The target is the protein 10414_t:CDS:1 from Diversisporales, or possibly one domain of it. Its binding site combines an exposed strand with the helices on either side.

Target sequence: MEKSMASYIPHFIIPDCDHILFEKTALANPHSFYRMNLIQGRLEIMPLTVFGEPDEAESNIIADIVIWCRANRNLVGHHGGSQGAYRLRDGNILGPNASVVLRTRWDALSISDQQKFPRVAPNFVVELRSTGNSPQDVHRKMLLWINAGIC

Starting design, a 64-residue minibinder: MDDFNLVLHDIFKDKDGKLMVSFYLNINGKDESVEVSESDFLDFFSAAVEYAENPKKIKKIIKK

Predicted complex (target, then binder):
Amino acid sequence: MEKSMASYIPHFIIPDCDHILFEKTALANPHSFYRMNLIQGRLEIMPLTVFGEPDEAESNIIADIVIWCRANRNLVGHHGGSQGAYRLRDGNILGPNASVVLRTRWDALSISDQQKFPRVAPNFVVELRSTGNSPQDVHRKMLLWINAGIC
Amino acid sequence: MDDFNLVLHDIFKDKDGKLMVSFYLNINGKDESVEVSESDFLDFFSAAVEYAENPKKIKKIIKK
């Protein structure tokens, strides 16, 4: 019977959440065990369970990005891993697997806008499907990232 | 600098078992989907960053 194991998908949606509540929630829960996104007024909470390790290829890709960023600090204003999130102009707050903000975008921010959660769309985002996400979820977030960077 | 946004959204194996990555990008309102091998990934990423610094080179990173 397939249903008993599949029914344990730890995914929470809180329907009426603004950026203030999001920030309070994130600050009150500083653990790396949760990924939190604010999408269209809904707080989506997905536990980062350790039952599935990141694929070796994913780890290598992210490591290559970080190594490149550290070797090219003159081009990079900020880079982040899975613990970071960005406050986008559409009102969403998204946390990617990895991100790079080039210096031209980053240095255009005020000091306060550079604080957690920076008010910028990264130039480059790694947004990979995680356990509990559908391909449609990844596609939706991909478009949110792209559209936030256009303007 | 022109508007340039890049999302890596998939890692997969092709029919020969070669490790590939999928990108979606938007350059001045034009959407593109690009697949590169994992071994070419860092070169593609570097080219995308170079485009952001000098958009005249975009033609080099979006090729068939």

The binder's first strand pairs with the target backbone at Asn123, Val125 and Glu127. Its second strand reaches the target helix bearing Met142 and Ile146, and its helix lies against target Ile61, Trp68 and Phe124. All structures and binding outcomes here are computed, not measured. Each step modifies the current lead, the best design so far, beginning with the starting design.

Problem: True or false: the I11N variant is predicted to bind less tightly than the starting design.

Solution: True, it is predicted to bind less tightly. Binder Ile11, on the first strand, nestles among target Ala57, Glu58, Ile61 and Leu128. Asparagine keeps only Ile61, and binder Leu19 also loses target Ala57. A polar amide probably suits this largely nonpolar patch poorly, so Ile11 stays.

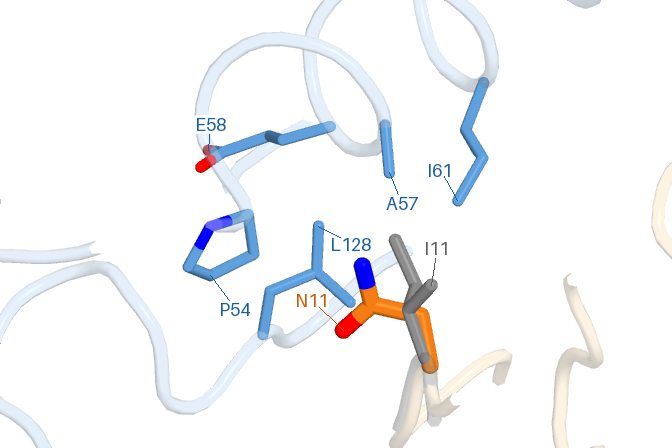
I11N near target Ala57, Glu58, Ile61 and Leu128, with the old side chain gray, the new one orange and target residues blue. These views use one predicted model apiece and draw its polar contacts as dashes; some don't hold up in repeat predictions, and the text doesn't count them.

Problem: What is N26R likely to do to binding?

Solution: It is predicted to enhance it. On the binder's second strand, Asn26 rests against target Ile150. Arginine keeps that contact, adds Ile146 and hydrogen-bonds to Asn147, plausibly because its long stem can cover nonpolar surface while its tip reaches a polar partner. Meanwhile, the salt bridge to target Arg105 passes from binder Asp3 to Asp2, and binder Ser46 loses its hydrogen bond to target Trp68. N26R joins the current lead.

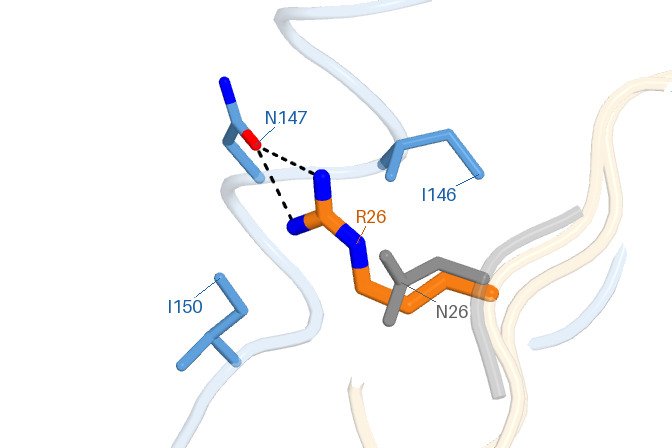
N26R beside target Ile146, Asn147 and Ile150.

Problem: Is N5H/H9P/F45Y an upgrade?

Solution: No, it is a large predicted downgrade, and is discarded. In the current lead, binder Asn5 engages target Arg105 and Gly149, binder His9 touches target Met142, and binder Phe45 meets target Trp68 and Phe124. The variant cannot be placed reliably on the target, so its contacts are unknown. Proline may disrupt the first strand, or tyrosine's hydroxyl may be awkward to bury beneath the helix, but no replacement is tested alone.

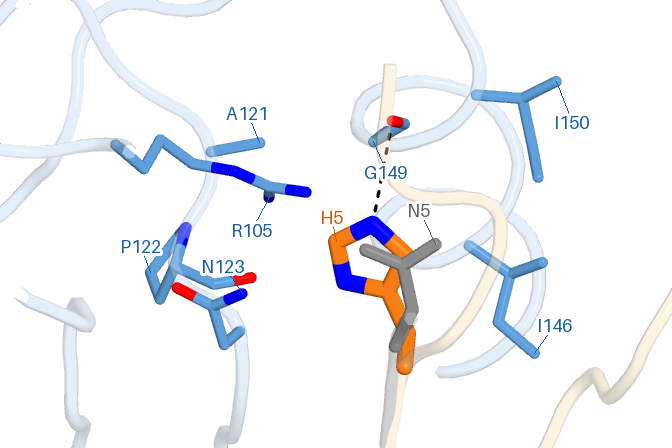
N5H with target residues including Arg105, Asn123 and Gly149.

Problem: True or false: D10N weakens predicted binding relative to the current lead.

Solution: False; computed binding is roughly equal. Either side chain at this first-strand position only grazes target Leu128, suggesting that the charge matters little. The binder keeps Asp10.

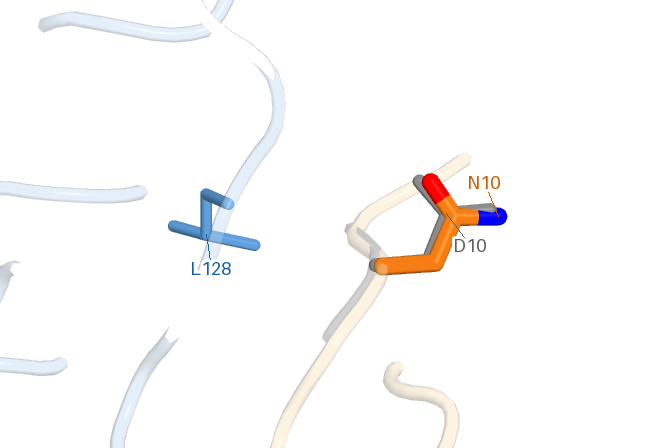
D10N next to target Leu128.

Problem: What is E38T/L42Q likely to do to binding?

Solution: It is expected to diminish it. In the binder's helix, Thr38 removes a negative charge near target Asp64 and touches Ile61. Binder Leu42 lies against target Asp64 and Trp68, whereas glutamine instead hydrogen-bonds to the Asp64 backbone. Binder Ser46 also regains its bond to target Trp68. These mixed changes do not clearly explain the decline, and neither replacement is kept.

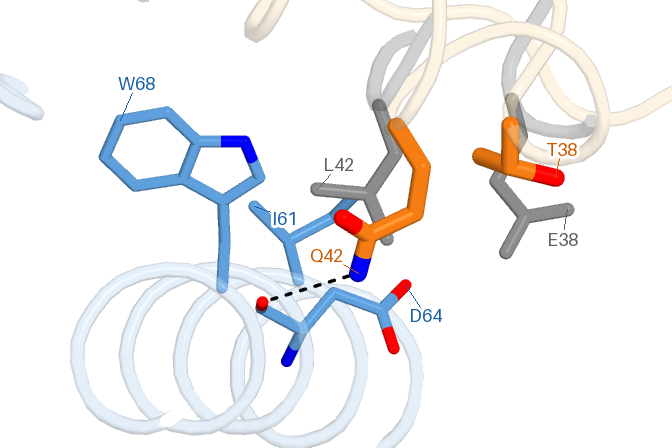
E38T/L42Q facing target Ile61, Asp64 and Trp68.

Problem: Is L6R/L19F an upgrade?

Solution: No, it is modelled as a severe downgrade. Binder position 6 still pairs with the backbone of target Asn123 and Val125 and touches Phe124, while position 19, on the second strand, still meets target Ala57. The contacts thus offer little explanation. Burying arginine's charge beside an aromatic ring could be costly, as could the bulk of binder Phe19. Both leucines remain.

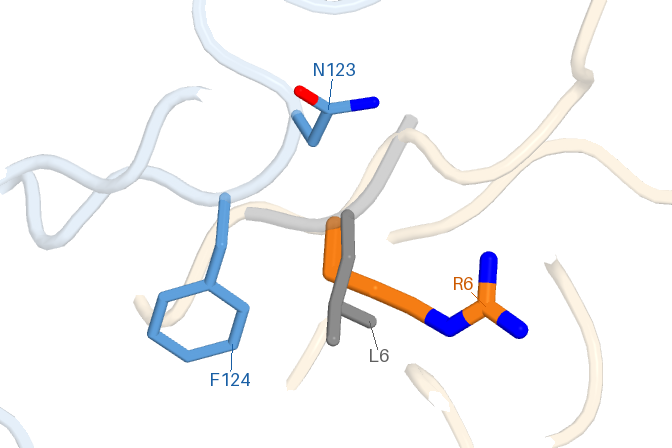
L6R alongside target Asn123 and Phe124.

Problem: True or false: the N5L/D10I variant is expected to bind less tightly than the current lead.

Solution: True, and the predicted loss is large. Binder Leu5 gives up asparagine's contacts with target Arg105 and Gly149 and merely brushes Asn123 and Phe124. Binder Ile10 finds no lasting partner. Binder Asp2, Val7 and Leu8 also lose contacts with target Arg105, Ile146 and Phe124, respectively. The first strand may sit less well, though neither replacement can be singled out. The pair is dropped.

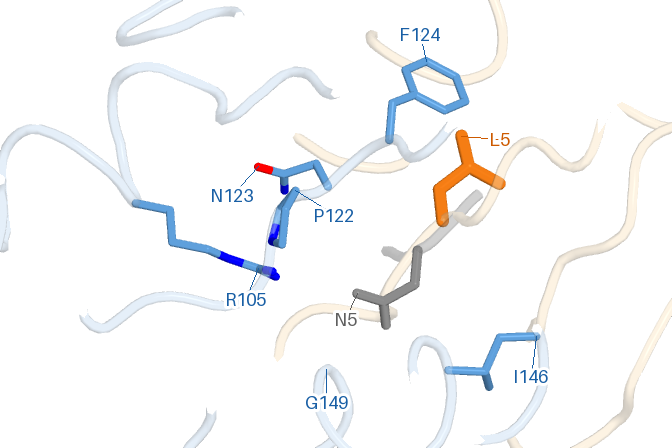
N5L amid target Arg105, Asn123, Phe124 and Gly149.

Problem: How is L6F/Y24D/L25I likely to affect binding?

Solution: Predicted binding falls, so the current lead stands. Binder Phe6 preserves leucine's contacts, and position 25 still only skims target Ile146. Binder Tyr24, on the second strand, covers target Met142, Leu143 and Ile146, but aspartate reaches only Met142. Binder His9 and Phe23 lose target Met142 and Phe124, respectively. A short, charged side chain against a nonpolar helix face is one plausible cause.

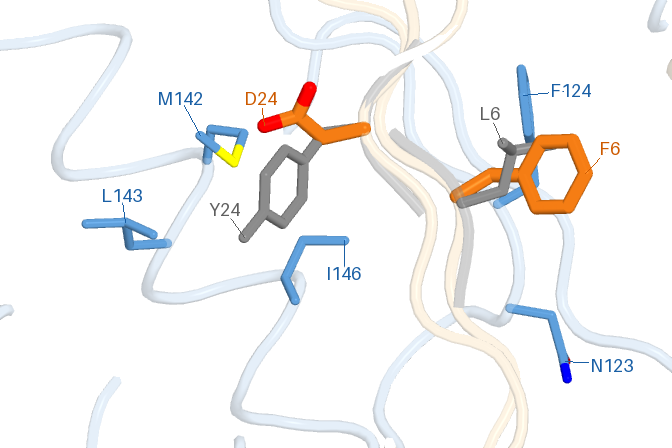
L6F/Y24D with target Phe124, Met142, Leu143 and Ile146.

Problem: Is D2E/F41I an upgrade?

Solution: Yes, a predicted upgrade, and both replacements carry forward. In the binder's opening loop, Glu2 lets go of target Arg105, while binder Asp3 takes over the salt bridge and hydrogen-bonds to target Asn123. In the helix, Ile41 retains phenylalanine's contact with target Ile61 but not Ile65, and binder Val49 loses target Trp68. The loop rearrangement or a better fit of the smaller side chain may help; the contacts do not settle which.

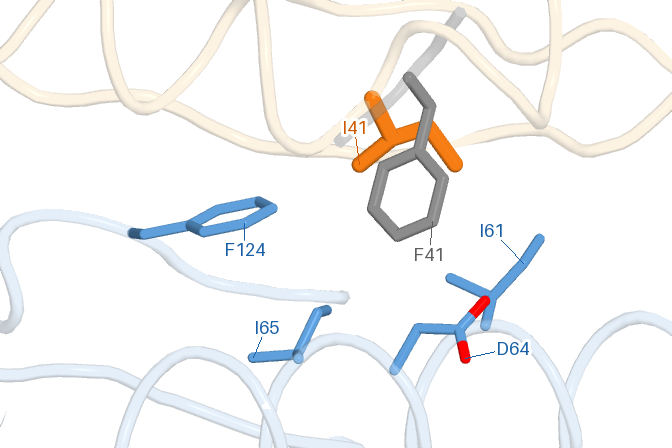
F41I near target Ile61, Asp64, Ile65 and Phe124.

Problem: True or false: E38K/I41M loosens predicted binding.

Solution: True, the variant is modelled as binding less tightly. Binder Lys38 turns a like-charge encounter with target Asp64 into a salt bridge, and both edited positions still touch target Ile61. However, binder Asp3 loses its hydrogen bond to target Asn123, and binder Phe4 loses target Leu102. Those losses, or methionine's flexibility, may outweigh the new bridge. Glu38 and Ile41 stay in the binder.

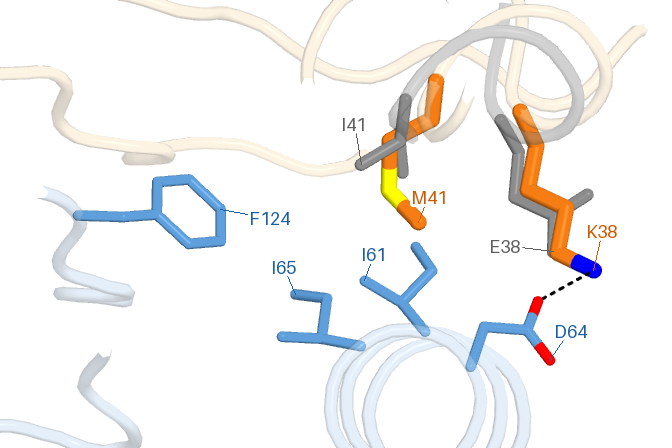
E38K/I41M opposite target Ile61, Asp64 and Ile65.

Problem: What is L6A/I11V likely to do to binding?

Solution: It is predicted to diminish it, and is not adopted. Both first-strand side chains shrink. Binder Ala6 maintains the backbone pairing and contact with target Phe124, while binder Val11 holds target Ile61 and Leu128 but no longer reaches Ala57 or Glu58. Being nonpolar is apparently not enough; size probably matters at one or both positions.

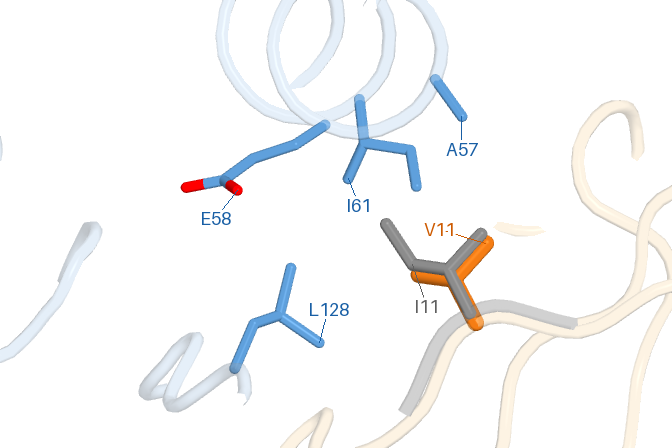
I11V among target Ala57, Glu58, Ile61 and Leu128.

Problem: Is N5L/V7I/V49M an upgrade?

Solution: Yes, it is computed to be an upgrade, and becomes the current lead. Binder Leu5 trades target Arg105 and Gly149 for Trp145 while keeping Ile146. Binder Ile7 retains target Val125 and Met142 but releases Ile146. On the binder's helix, Val49 hardly reaches target Leu75 and Leu102, whereas methionine settles against Trp68, Leu102 and Phe124. Added nonpolar burial may outweigh the polar bonds lost at binder positions 3 and 5. The credit cannot be divided, and N5L's earlier showing with D10I illustrates how much context can matter.

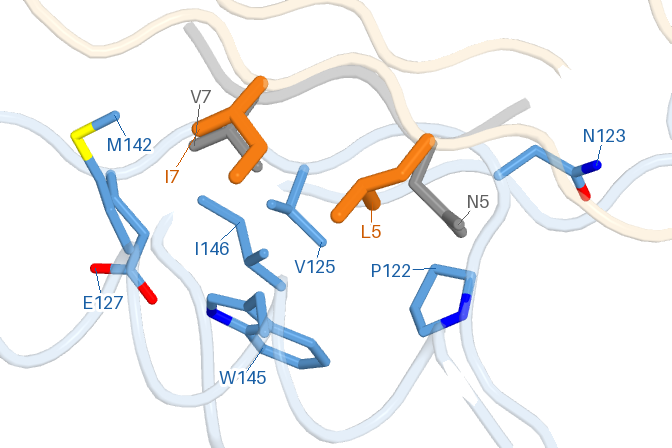
N5L/V7I with target Val125, Met142, Trp145 and Ile146.

Problem: True or false: the F23K/S46M variant is predicted to bind less tightly than the current lead.

Solution: True, predicted binding is far weaker. Binder Phe23 reaches from the second strand to target Phe124, but lysine makes no consistent contact. Binder position 46 touches target Trp68 as either serine or methionine, and several first-strand contacts shift. Exchanging an aromatic ring for a charge is the likelier culprit, though it is not isolated. Neither replacement is retained.

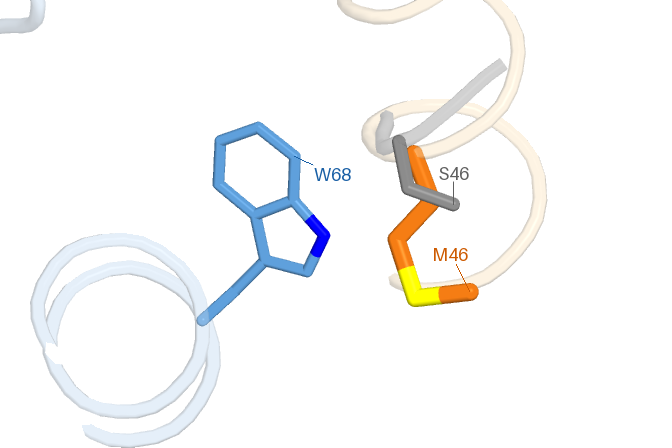
S46M beside target Trp68.

Problem: What is L42N likely to do to binding?

Solution: Likely nothing much, according to the prediction. Binder Leu42 leans on target Trp68, while asparagine only grazes Asp64. Binder Ser46 gains a hydrogen bond to that tryptophan, perhaps compensating, although binder Phe45 loses target Val100. The current lead keeps Leu42.

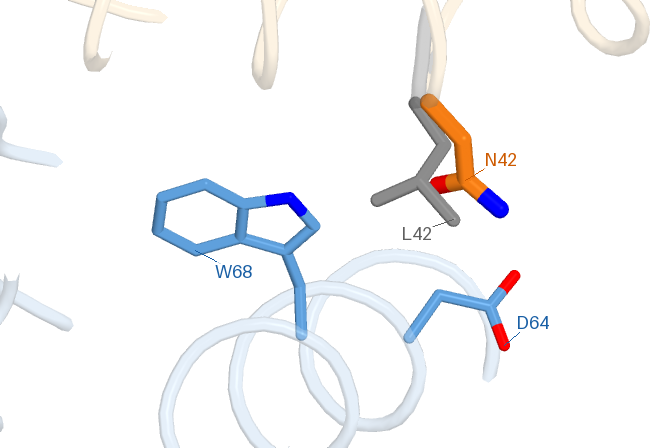
L42N near target Asp64 and Trp68.

Problem: Is F45K/E53K an upgrade?

Solution: No, it is a steep predicted downgrade. Binder Phe45 sits among target Ile65, Trp68, Val100 and Phe124, and lysine loses Trp68 and Val100. Farther along the helix, binder Glu53 touches target Leu75 and Leu102 through Thr104, hydrogen-bonding to that threonine's backbone and side chain. Lysine there keeps only Leu75. A charge in a nonpolar pocket and the lost hydrogen bonds could each contribute, and the pair is set aside.

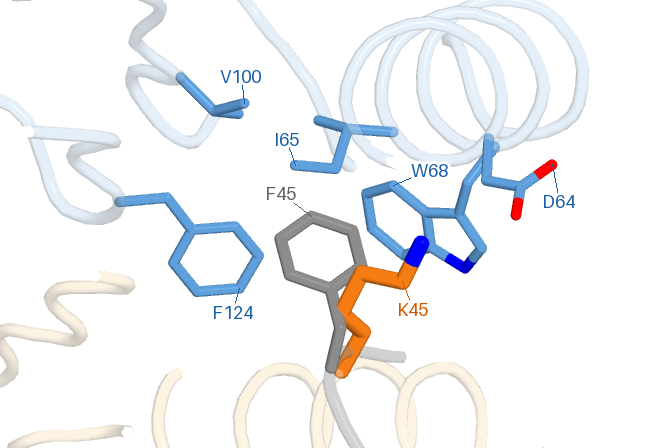
F45K amid target Ile65, Trp68, Val100 and Phe124.

Problem: True or false: I41Y/F45L/M49W lowers predicted affinity.

Solution: True, computed affinity is lower. Binder Tyr41 keeps target Ile61 and adds a hydrogen bond to Asp64, and binder Trp49 adds target Cys69 and Val100 to methionine's contacts. Binder Leu45, however, retains only target Phe124, and binder Phe4 loses its backbone bond to target Arg105. Larger neighbours may fail to make up for the missing ring at position 45, or may crowd the site. The current lead is unchanged.

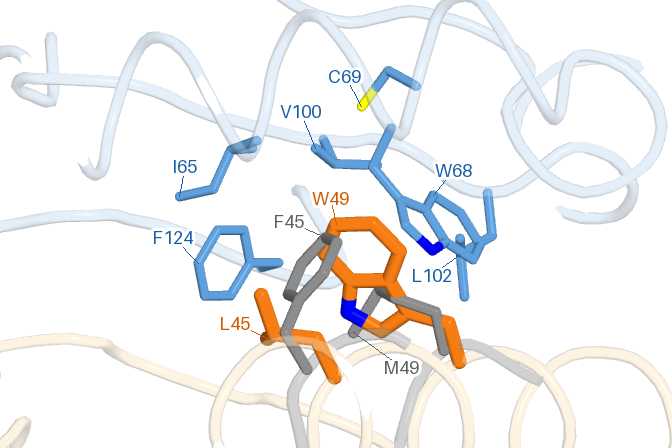
F45L/M49W with target Trp68, Cys69, Val100 and Phe124.

The best design overall carries D2E/N5L/V7I/N26R/F41I/V49M. It is predicted to bind far better than the starting design, with a confidently modelled interface.

Final sequence: MEDFLLILHDIFKDKDGKLMVSFYLRINGKDESVEVSESDILDFFSAAMEYAENPKKIKKIIKK

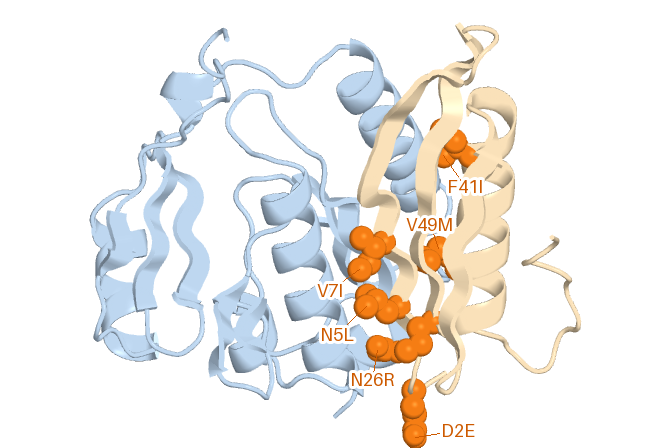
The whole final complex, with the target pale blue, the binder pale orange and side chains that differ from the start as orange spheres.

The predictions favor a binder that pairs with the target's strand through the backbone of Leu6 and Leu8 and covers the nonpolar surface on both sides. On one side, they favor a full-sized hydrophobic residue like binder Ile11 against target Ile61 and Leu128, aromatic binder Phe23 and Phe45 around target Phe124, and binder Met49 reaching target Trp68 and Leu102. Binder Ile41 fits by target Ile61, and binder Glu53 supplies hydrogen bonds to target Thr104. On the other side, binder Leu5, Ile7 and Tyr24 cover the target helix around Met142 and Ile146, with the long binder Arg26 adding a hydrogen bond. Of these preferences, only those at positions 11 and 26 rest on single replacements.

Binder positions 10 and 42 tolerate asparagine, and designs with new polar bonds to target Asp64 show no predicted gain. The predictions disfavor designs that put charge at binder positions 6, 23, 24 or 45, shrink the side chains at 11 or 45, make position 11 polar, or place proline in the pairing strand.